Q: Which surface of snaclec A5, from Macrovipera lebetinus, does this antibody Fv cover? Here are the sequences.

Target: DQDCLPGWSSHEGHCYKVFNLDKTWEDAEKFCTEQANSGHLVSIDSKKEANFVAELVSQNIKETRRTDFVWIGLRAEDKRQHCSSEWSDGSSINYQNWIEAESKKCLGLEKQTRYRKWVNLNCGKPYRFTCEI

Starting Fv: VH: QVQLVQSGAEVKKPGSSVKVSCKASGGTINVYGVSWVRQAPGQGLEYLGWIRPSKGWKKYNEKFKGRVTITADKSTSTAYMELSSLRSEDTAVYYCARSNGPPPTGNGMGYWGQGTMVTVSS VL: DVVMTQSPLSLPVTLGQPASISCRSSQSLKWFNFGYDLYWFQQRPGQSPRRLIYKVSNRDSGVPDRFSGSGSGTDFTLKISRVEAEDVGVYYCMQQSHFPPTFGQGTKLEIK

Modelled complex:
């Protein structure tokens, strides 16, 4: 395939690297953009790419905890933290207190599923991450 | 050998838009960087923006204040550049250029299209 | 934006003699750990640009060995050891280390 920077792994015309640094989602994305002019947190567009990324994470992540996660480059819009449903009687919710819902808008790969399932996580929590360039 | 073939010359009025195509033959654009560069008559080269079709990643020169839109059709290996709100100073030859290899280690602008003359006159 | 300044802008040269074109950037072009992302292009009259040199000093396939590039930091040079008639055209340096990529003004090489 293509030549990647040292320490990066090639897959279908892109380069990938797992970073054993704990960063919030925003800080991880910024870190990835700073690795090359076109870097991002990994995006997963197919099952084949998902399998590659899961294997890459499994082989490169250090210090495993029983419950652990790895950031990917997907983030829900703020509006999605609020379900569009109202009470059945048509009354509005008396006030909005969706701190937990707002804080779980970023996606990561779950260790328990060997990094194959995506889960919603608090964007401000520091996790390992994978960059793609 | 990869060849980039661009759409034909266009004459446009101020305020309108133009969309230039760039089709690859003998190869693909999908994992490569495709750049757009223009050259006003008698002038130097000016960078407009870039696309990597495989992921839909794009970057634009801020000078054009959101007037440029770059897209691609992976199934036909064709990139497009649309420039809106045309002004007389947009009169130029517009080139597409593909990298030799995938970014970031692939070297940029190794293959060039023949250019598309866009003339903006009232 | 990084400003690329070429000199000279006009370069009349006698056939068979050497030519040298300077390119200076307003910022260092160091690109990560891989040197400098500095390119040289040739544009013959009526033609699209053609890349001659990539990453400072590497000749593209098919480019005669009379063309050479050198430099580091902010100062770069394209040399032609013996100018031939087919070398007439405009030469541009370009940096891609900083977005957006930017070109020098061009140097018009002519046979006198």
């Amino acid at each position: 395939d293509q030549d990647c920077l040292p320490g990066w792994s090639s897959h279908e015309g892109h380069c990938y690297k797992v970073f054993n640094l704990d960063k919030t989602w925003e800080d991880a994305e910024k870190f990835c953009t700073e690795q090359a002019n076109s870097g991002h947190l990994v995006s997963i567009d197919s099952k084949k790419e998902a399998n590659f990324v899961a294997e890459l994470v499994s082989q490169n992540i250090k210090e495993t905890r029983r419950t652990d996660f790895v950031w990917i480059g997907l983030r829900a819009e703020d509006k999605r933290q609020h379900c569009s449903s109202e009470w059945s009687d048509g009354s509005s919710i008396n006030y909005q207190n969706w701190i937990e819902a707002e804080s779980k808008k970023c996606l990561g790969l779950e260790k328990q599923t060997r990094y194959r399932k995506w889960v919603n996580l608090n964007c401000g929590k520091p996790y390992r991450f994978t960059c793609e360039i | 050998q990869v060849q980039l073939v661009q759409s034909g010359a266009e004459v446009k009025k101020p305020g309108s838009s133009v969309k230039v195509s760039c089709k690859a033959s003998g190869g693909t654009i999908n994992v490569y960087g495709v750049s757009w560069v223009r050259q006003a008559p008698g002038q130097g080269l000016e960078y407009l923006g870039w696309i990597r079709p495989s992921k839909g990643w794009k970057k634009y020169n801020e000078k054009f204040k959101g007037r440029v839109t770059i897209t691609a059709d992976k199934s036909t290996s064709t990139a497009y550049m649309e420039l809106s709100s045309l002004r007389s100073e947009d009169t130029a030859v517009y080139y597409c250029a593909r990298s030799n290899g995938p970014p970031p280690t692939g070297n940029g602008m190794g293959y060039w299209g023949q250019g598309t003359m866009v003339t903006v006159s009232s | 934006d990084v400003v690329m300044t070429q000199s000279p802008l006009s370069l009349p040269v006698t056939l068979g003699q050497p030519a040298s074109i300077s390119c200076r950037s307003s910022q260092s072009l160091k690109w990560f750990n891989f040197g400098y992302d500095l390119y040289w292009f040739q544009q013959r009259p009526g033609q699209s640009p053609r890349r001659l040199i990539y990453k400072v000093s590497n000749r593209d396939s098919g480019v005669p060995d009379r063309f050479s590039g050198s430099g580091s930091g902010t100062d770069f040079t394209l040399k032609i050891s013996r100018v031939e008639a087919e070398d007439v055209g405009v030469y541009y340096c370009m940096q891609q280390s900083h977005f957006p990529p930017t070109f020098g003004q061009g140097t018009k090489l002519e046979i006198k």

A: It covers the N-terminal segment, neighboring strands and loops, and an acidic patch. Every structure and outcome here comes from prediction, with nothing measured. Antibody residues carry HC or LC for heavy or light chain and are numbered sequentially along each chain; unprefixed residues are the target's.

CDR-H2 sits over His14, with HC Lys55 forming salt bridges to Asp45, Glu49 and Glu132. CDR-H3 reaches the N-terminal segment and Ile133, while CDR-L1 lies against Leu5, Gln35 and Ala36. Each step mutates the parent, the best design so far.

Q: What happens with HC Arg52Tyr + HC Trp57Tyr + LC Phe34Ile?

A: HC Arg52 hydrogen-bonds to the Gly13 backbone and rests on His14. HC Trp57 lies across His14, Ser38, His40, Glu132 and Ile133, and LC Phe34 touches Leu5. The combination is computed to be unfavorable. No reliable pose emerges, so the cost cannot be traced to one mutation.

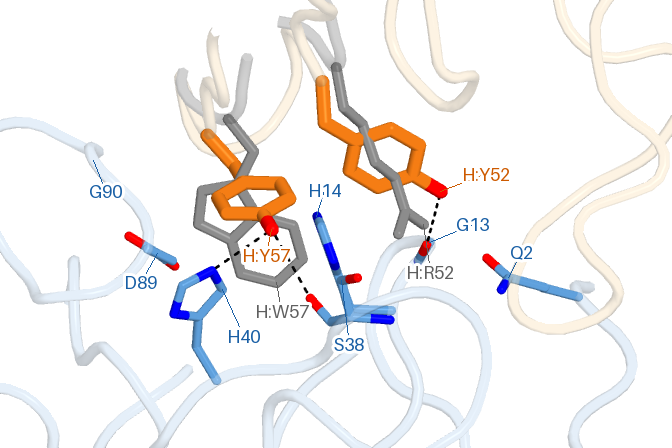
HC Trp57Tyr + HC Arg52Tyr near Gly13, His14 and His40, with old side chains gray, new ones orange and target residues blue. These views use one predicted model apiece and draw its polar contacts as dashes; the text goes by what most predictions agree on, which may be fewer bonds.

Q: And HC Ser54Asp + HC Trp57Arg + HC Gly110Ala?

A: HC Ser54 hydrogen-bonds to His14, HC Trp57 provides that broad packing, and HC Gly110 has no lasting target contact. This step is also unfavorable in the prediction, with an uncertain pose. Disturbing two neighbors of His14 may be responsible.

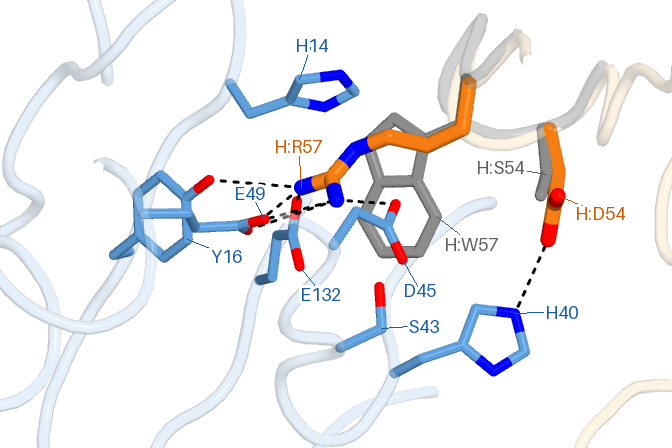
HC Trp57Arg + HC Ser54Asp near His14, Asp45 and Glu132, with the old binder overlaid on the new pose.

Q: What about HC Lys59Ile + HC Pro102Tyr + LC Phe32Tyr?

A: HC Lys59 hydrogen-bonds to the Asn37 backbone, HC Pro102 touches Gln2, and LC Phe32 meets Gln35 and Ala36. The computed result is unfavorable. Isoleucine cannot supply lysine's side-chain bond, but without a dependable pose the cause stays open.

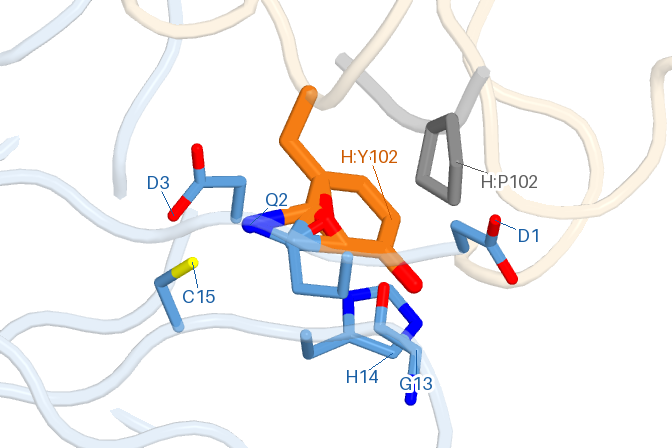
HC Pro102Tyr beside Gln2, Asp3 and Gly13.

Q: How does HC Val31Tyr + HC Trp57Arg + HC Thr105Phe fare?

A: HC Val31, in CDR-H1, touches Gly13, HC Trp57 covers the His14 patch, and HC Thr105 hydrogen-bonds to the Asp3 backbone. Replacing them is computed to be unfavorable, so the start remains the parent. The pose is too uncertain to explain why.

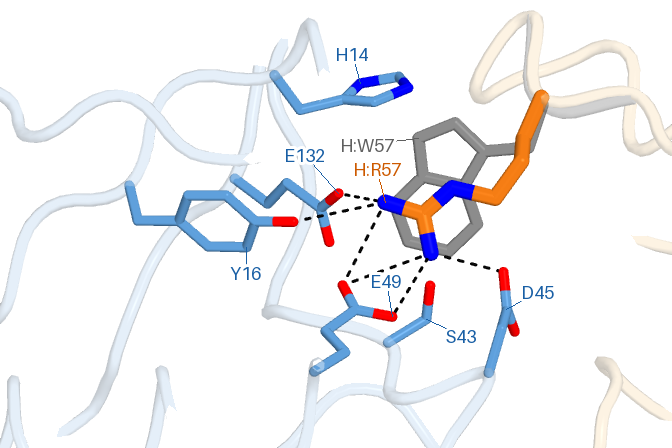
HC Trp57Arg near His14, Glu49 and Glu132, with the old binder overlaid on the new pose.

Q: What does LC Trp31His do?

A: This CDR-L1 tryptophan only grazes Asn37. Histidine is computed to be strongly favorable and enters the parent. It merely brushes Glu34, Gln35 and Ala36, but its neighbors engage: LC Asn33 now touches Leu5 and hydrogen-bonds to the Gln35 backbone, and LC Phe34 reaches Ala36. The smaller ring probably lets the whole loop settle against the target.

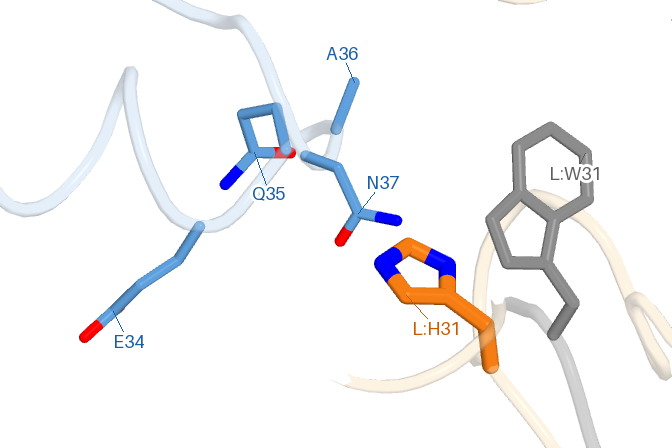
LC Trp31His beside Glu34, Gln35, Ala36 and Asn37.

Q: And HC Pro104Val?

A: In the parent, this CDR-H3 proline rests on Ala36 and Ile133. The mutation is computed to be neutral and is not kept. Valine touches Asp3, Cys15 and Ile133, and CDR-H2 gains contact with Gly90, but hydrogen bonds to His14, Asn37 and Asp3 disappear elsewhere. The gains and losses may cancel.

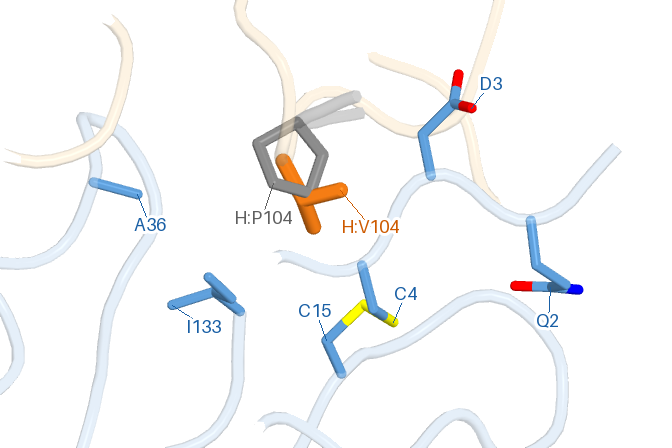
HC Pro104Val among Asp3, Cys15, Ala36 and Ile133.

Q: What about HC Arg52Thr?

A: The arginine lies against His14 and now hydrogen-bonds to both it and the Gly13 backbone. Threonine is computed to be strongly unfavorable, leaving no trustworthy pose. It is probably too short to replace the arginine's packing and bonds.

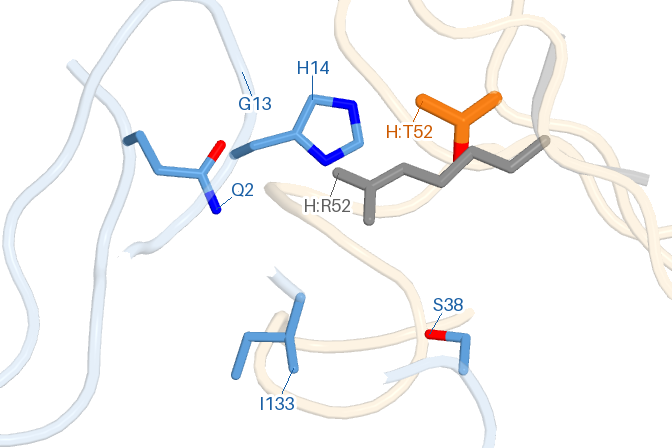
HC Arg52Thr near Gly13 and His14.

Q: What comes of HC Asn100Lys + HC Pro103Ile + LC Gln96Glu?

A: HC Asn100 makes no consistent contact, HC Pro103 skims Ile133, and the LC Gln96 backbone hydrogen-bonds to Asn37. The prediction is unfavorable. The lysine finds no steady partner, the isoleucine only brushes Asp3, Gly13 and Ile133, and the glutamate keeps the backbone bond. Despite gains elsewhere, HC Val31 leaves Gly13, and HC Arg52 and HC Lys59 lose their bonds to His14 and Asn37. No single mutation can be blamed.

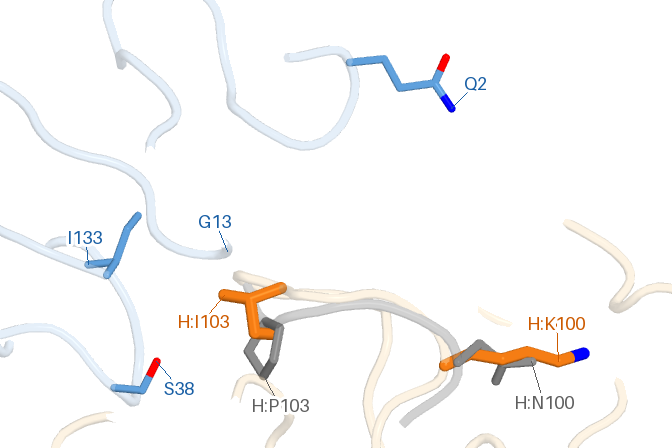
HC Pro103Ile + HC Asn100Lys near Gly13, Ser38 and Ile133.

Q: How about LC Ser97Thr?

A: This CDR-L3 serine makes glancing contact with Asn37. The computed outcome is essentially unchanged, and the parent stays. Threonine is just as peripheral, which may explain the indifference. HC Pro102 picks up Asp1, while HC Arg52 loses its His14 bond.

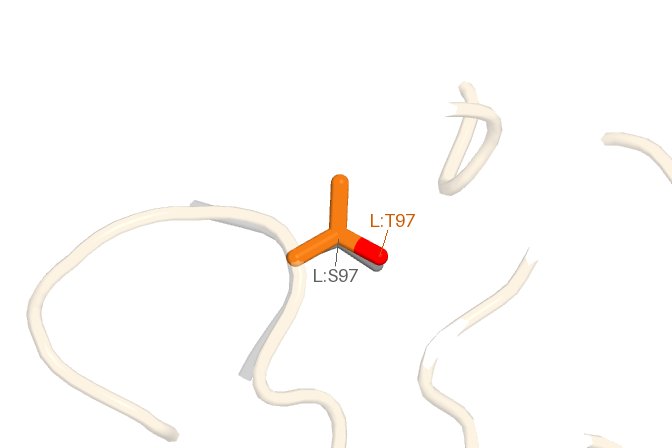
LC Ser97Thr, with no target residue near enough to draw.

Q: And LC Asn33Thr?

A: The asparagine touches Leu5 and hydrogen-bonds to the Gln35 backbone. Its replacement is computed to be unfavorable. Threonine keeps Leu5 but loses the bond, probably because its hydroxyl has less reach than the amide. Some contacts form elsewhere, but CDR-H2 gives up others with His14, Asn37 and Ser38.

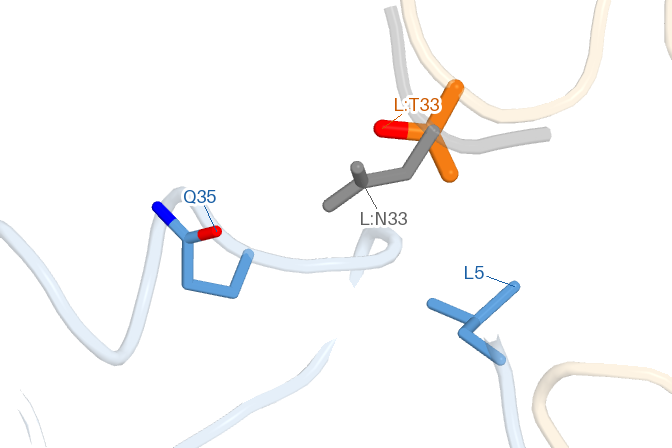
LC Asn33Thr beside Leu5 and Gln35.

Q: What happens with LC Phe32Arg?

A: The phenylalanine ring lies against Gln35. Arginine comes out unfavorable in the prediction. It shifts to Glu34 and hydrogen-bonds to that backbone, while LC Asn33 loses Leu5. The ring may position CDR-L1 better than a flexible, charged side chain does.

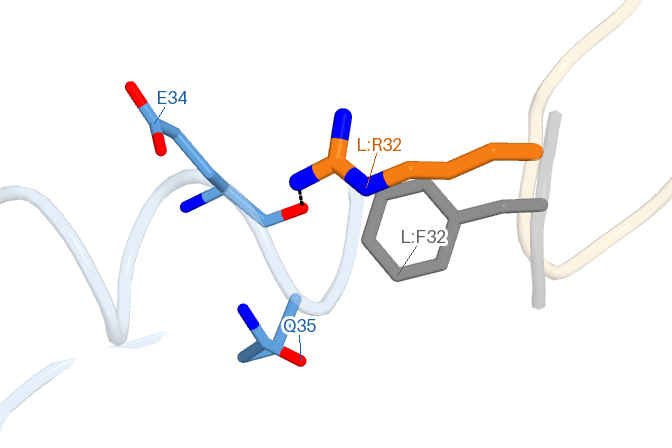
LC Phe32Arg beside Glu34 and Gln35.

Q: What about HC Pro103Ile + LC Asp37Leu + LC Ser97Thr?

A: HC Pro103 and LC Ser97 lightly touch Ile133 and Asn37, respectively, and LC Asp37 has no stable target contact. The set is computed to be neutral and is left behind. Isoleucine packs against Cys15 and Ile133, the threonine backbone bonds to Asn37, and leucine finds no partner. Losses, including HC Pro104 on Ile133 and the HC Lys59 bond to Asn37, may offset the gains.

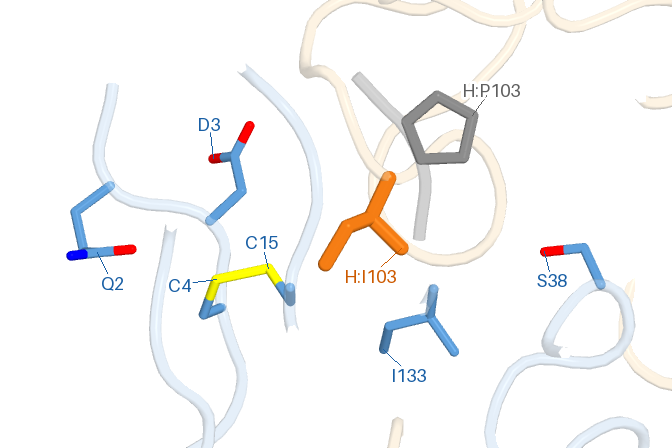
HC Pro103Ile near Cys4, Cys15 and Ile133.

Q: And HC Pro103Ile + LC Gln96Glu + LC Ser97Thr?

A: The old residues offer those same light contacts, plus the LC Gln96 backbone bond to Asn37. This step is computed to be slightly favorable, and all three mutations join the parent. HC Ile103 packs against Asp3, Cys15 and Ile133, while both LC positions keep their contacts. LC Asn33 gains a bond to Gln35, though HC Arg52 loses its His14 bond and HC Thr105 leaves Asp3 and Cys4. Added hydrophobic packing may help, but the other combinations containing this isoleucine bring no gain, so the credit belongs to the set.

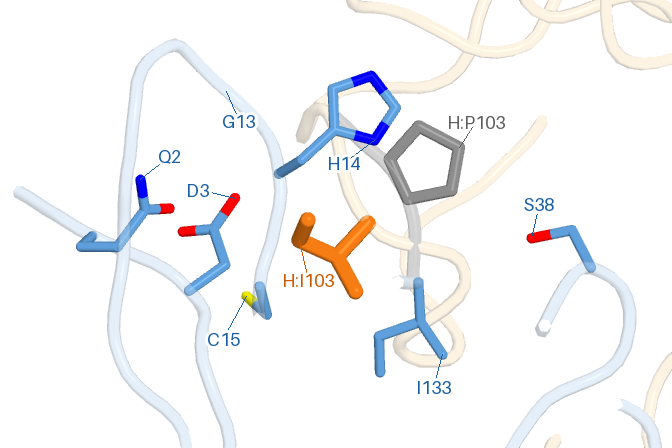
HC Pro103Ile near Asp3, Cys15 and Ile133.

Q: What does HC Ser54Ile do?

A: The serine hydrogen-bonds to His14. The computed effect is strongly unfavorable, and no convincing pose remains. Isoleucine removes the hydroxyl and adds branched bulk, either of which could disrupt the fit.

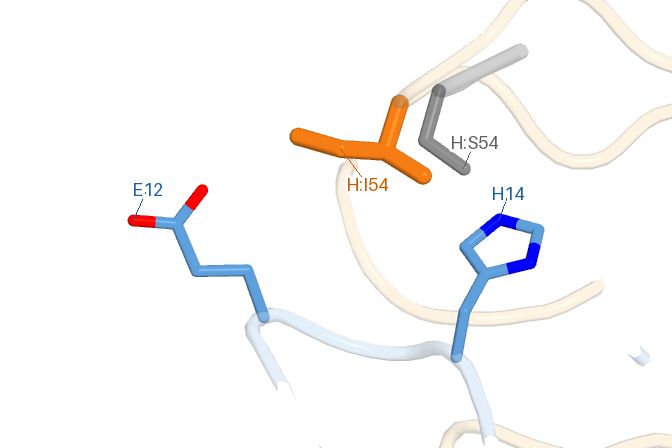
HC Ser54Ile beside Glu12 and His14.

Q: How does HC Pro104Val fare in this parent?

A: Here the proline rests on Ala36. Valine is again computed to be neutral and is not adopted. It only skims Ser38, while HC Arg52 regains its His14 bond, HC Pro102 meets Gln2 and HC Thr105 bonds to Asn37. CDR-H3 seems able to trade contacts at little cost.

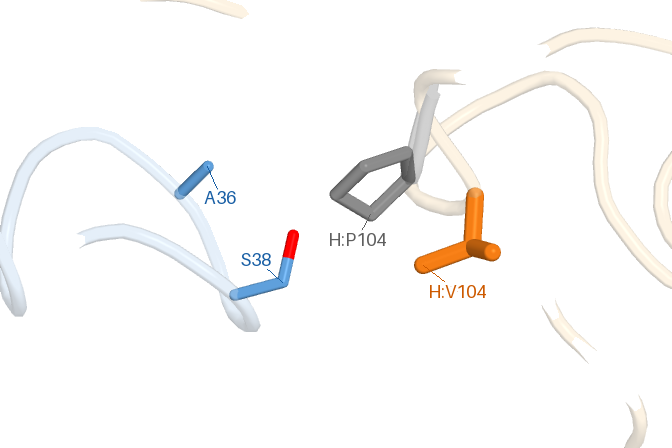
HC Pro104Val beside Ala36 and Ser38.

Q: And HC Trp57Leu?

A: The tryptophan spans His14, Ser38, His40, Glu132 and Ile133. Leucine is strongly unfavorable in the prediction, with no reliable pose. Hydrophobicity alone appears insufficient, and the broad, flat indole is probably needed. That fits the earlier combinations carrying tyrosine or arginine here.

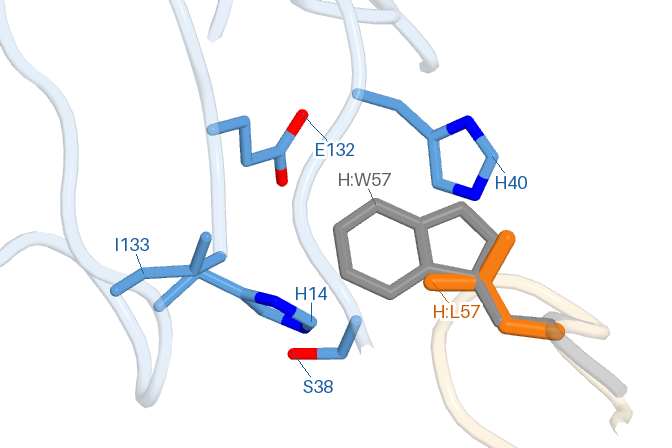
HC Trp57Leu among His14, Ser38, His40, Glu132 and Ile133.

Q: What about LC Phe99Leu?

A: This CDR-L3 phenylalanine hardly reaches Asn37. The mutation is computed to be slightly favorable and is carried forward. Leucine packs against Asn37, perhaps because it fits beside that loop more easily than a rigid ring.

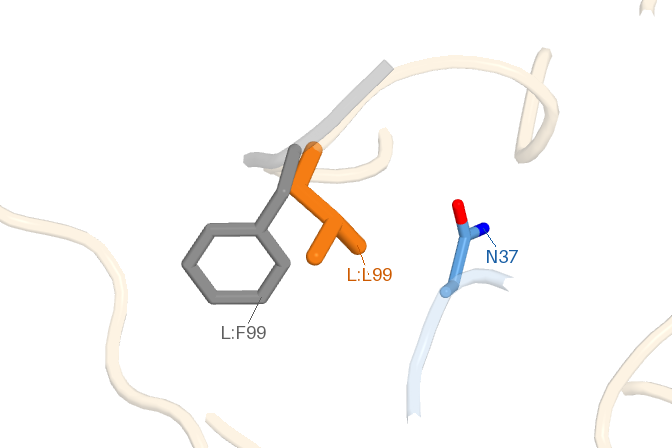
LC Phe99Leu beside Asn37.

Q: What comes of HC Val31Tyr + HC Ser54Thr + HC Trp57Arg?

A: HC Val31 touches Gly13, HC Ser54 bonds to His14, and HC Trp57 now adds packing and a hydrogen bond with Asp89 to its usual patch. Together the mutations are computed to be strongly unfavorable. Tyrosine grazes Glu12 and Gly13, and threonine touches His14 without bonding. Arginine bonds to the Ser38 backbone and forms salt bridges with Asp89 and Glu132, while HC Lys55 loses Asp45. The new charge pairs apparently cannot repay what is lost, though the mutations' shares cannot be separated.

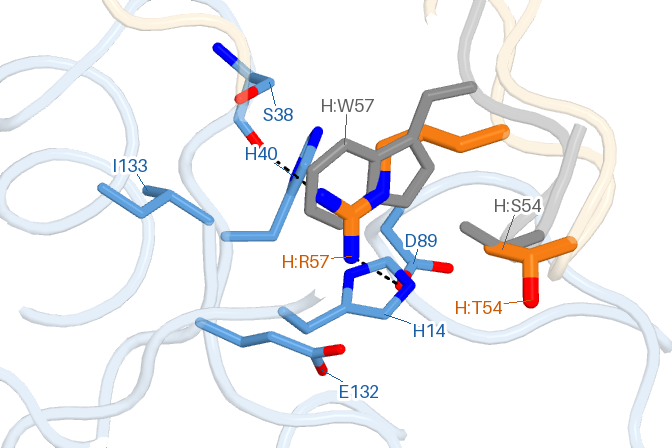
HC Trp57Arg + HC Ser54Thr near His14, Asp89 and Glu132.

Q: Which design ranks best overall?

A: The one carrying HC Pro103Ile + LC Trp31His + LC Gln96Glu + LC Ser97Thr + LC Phe99Leu. Its predicted binding is far better than the start's, with moderate confidence in the modelled interface.

Its sequence: VH: QVQLVQSGAEVKKPGSSVKVSCKASGGTINVYGVSWVRQAPGQGLEYLGWIRPSKGWKKYNEKFKGRVTITADKSTSTAYMELSSLRSEDTAVYYCARSNGPIPTGNGMGYWGQGTMVTVSS VL: DVVMTQSPLSLPVTLGQPASISCRSSQSLKHFNFGYDLYWFQQRPGQSPRRLIYKVSNRDSGVPDRFSGSGSGTDFTLKISRVEAEDVGVYYCMQETHLPPTFGQGTKLEIK

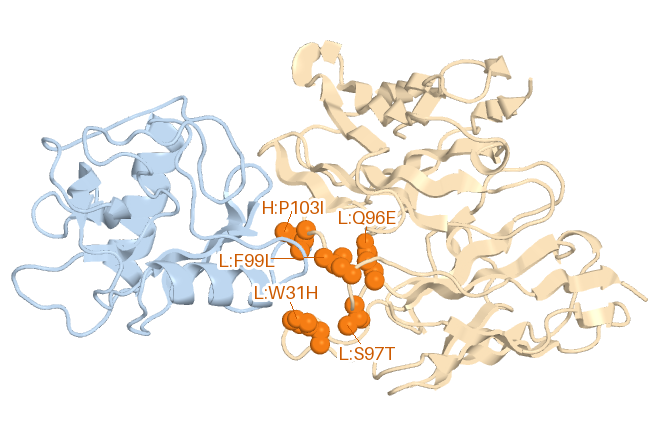
The whole final complex, with the target pale blue, the binder pale orange and side chains that differ from the start as orange spheres.

Q: So what does this target want from a binder?

A: The predictions favor a CDR-H2 anchor around His14: a long hydrogen-bond donor at HC Arg52, a small hydroxyl at HC Ser54 and a broad aromatic at HC Trp57. HC Lys55 supplies positive charge to the acidic patch, although no step tests it.

In CDR-L1, they favor the smaller ring of LC His31, the largest gain, beside an aromatic LC Phe32 and the amide of LC Asn33 against Gln35. Aliphatic packing from LC Leu99 and, within its combination, HC Ile103 accompanies slight gains, while HC position 104 accepts proline or valine.

They disfavor tryptophan at LC position 31, shortening HC Arg52, enlarging HC Ser54, and trading the rings of HC Trp57 or LC Phe32 for charge, even when new polar contacts appear.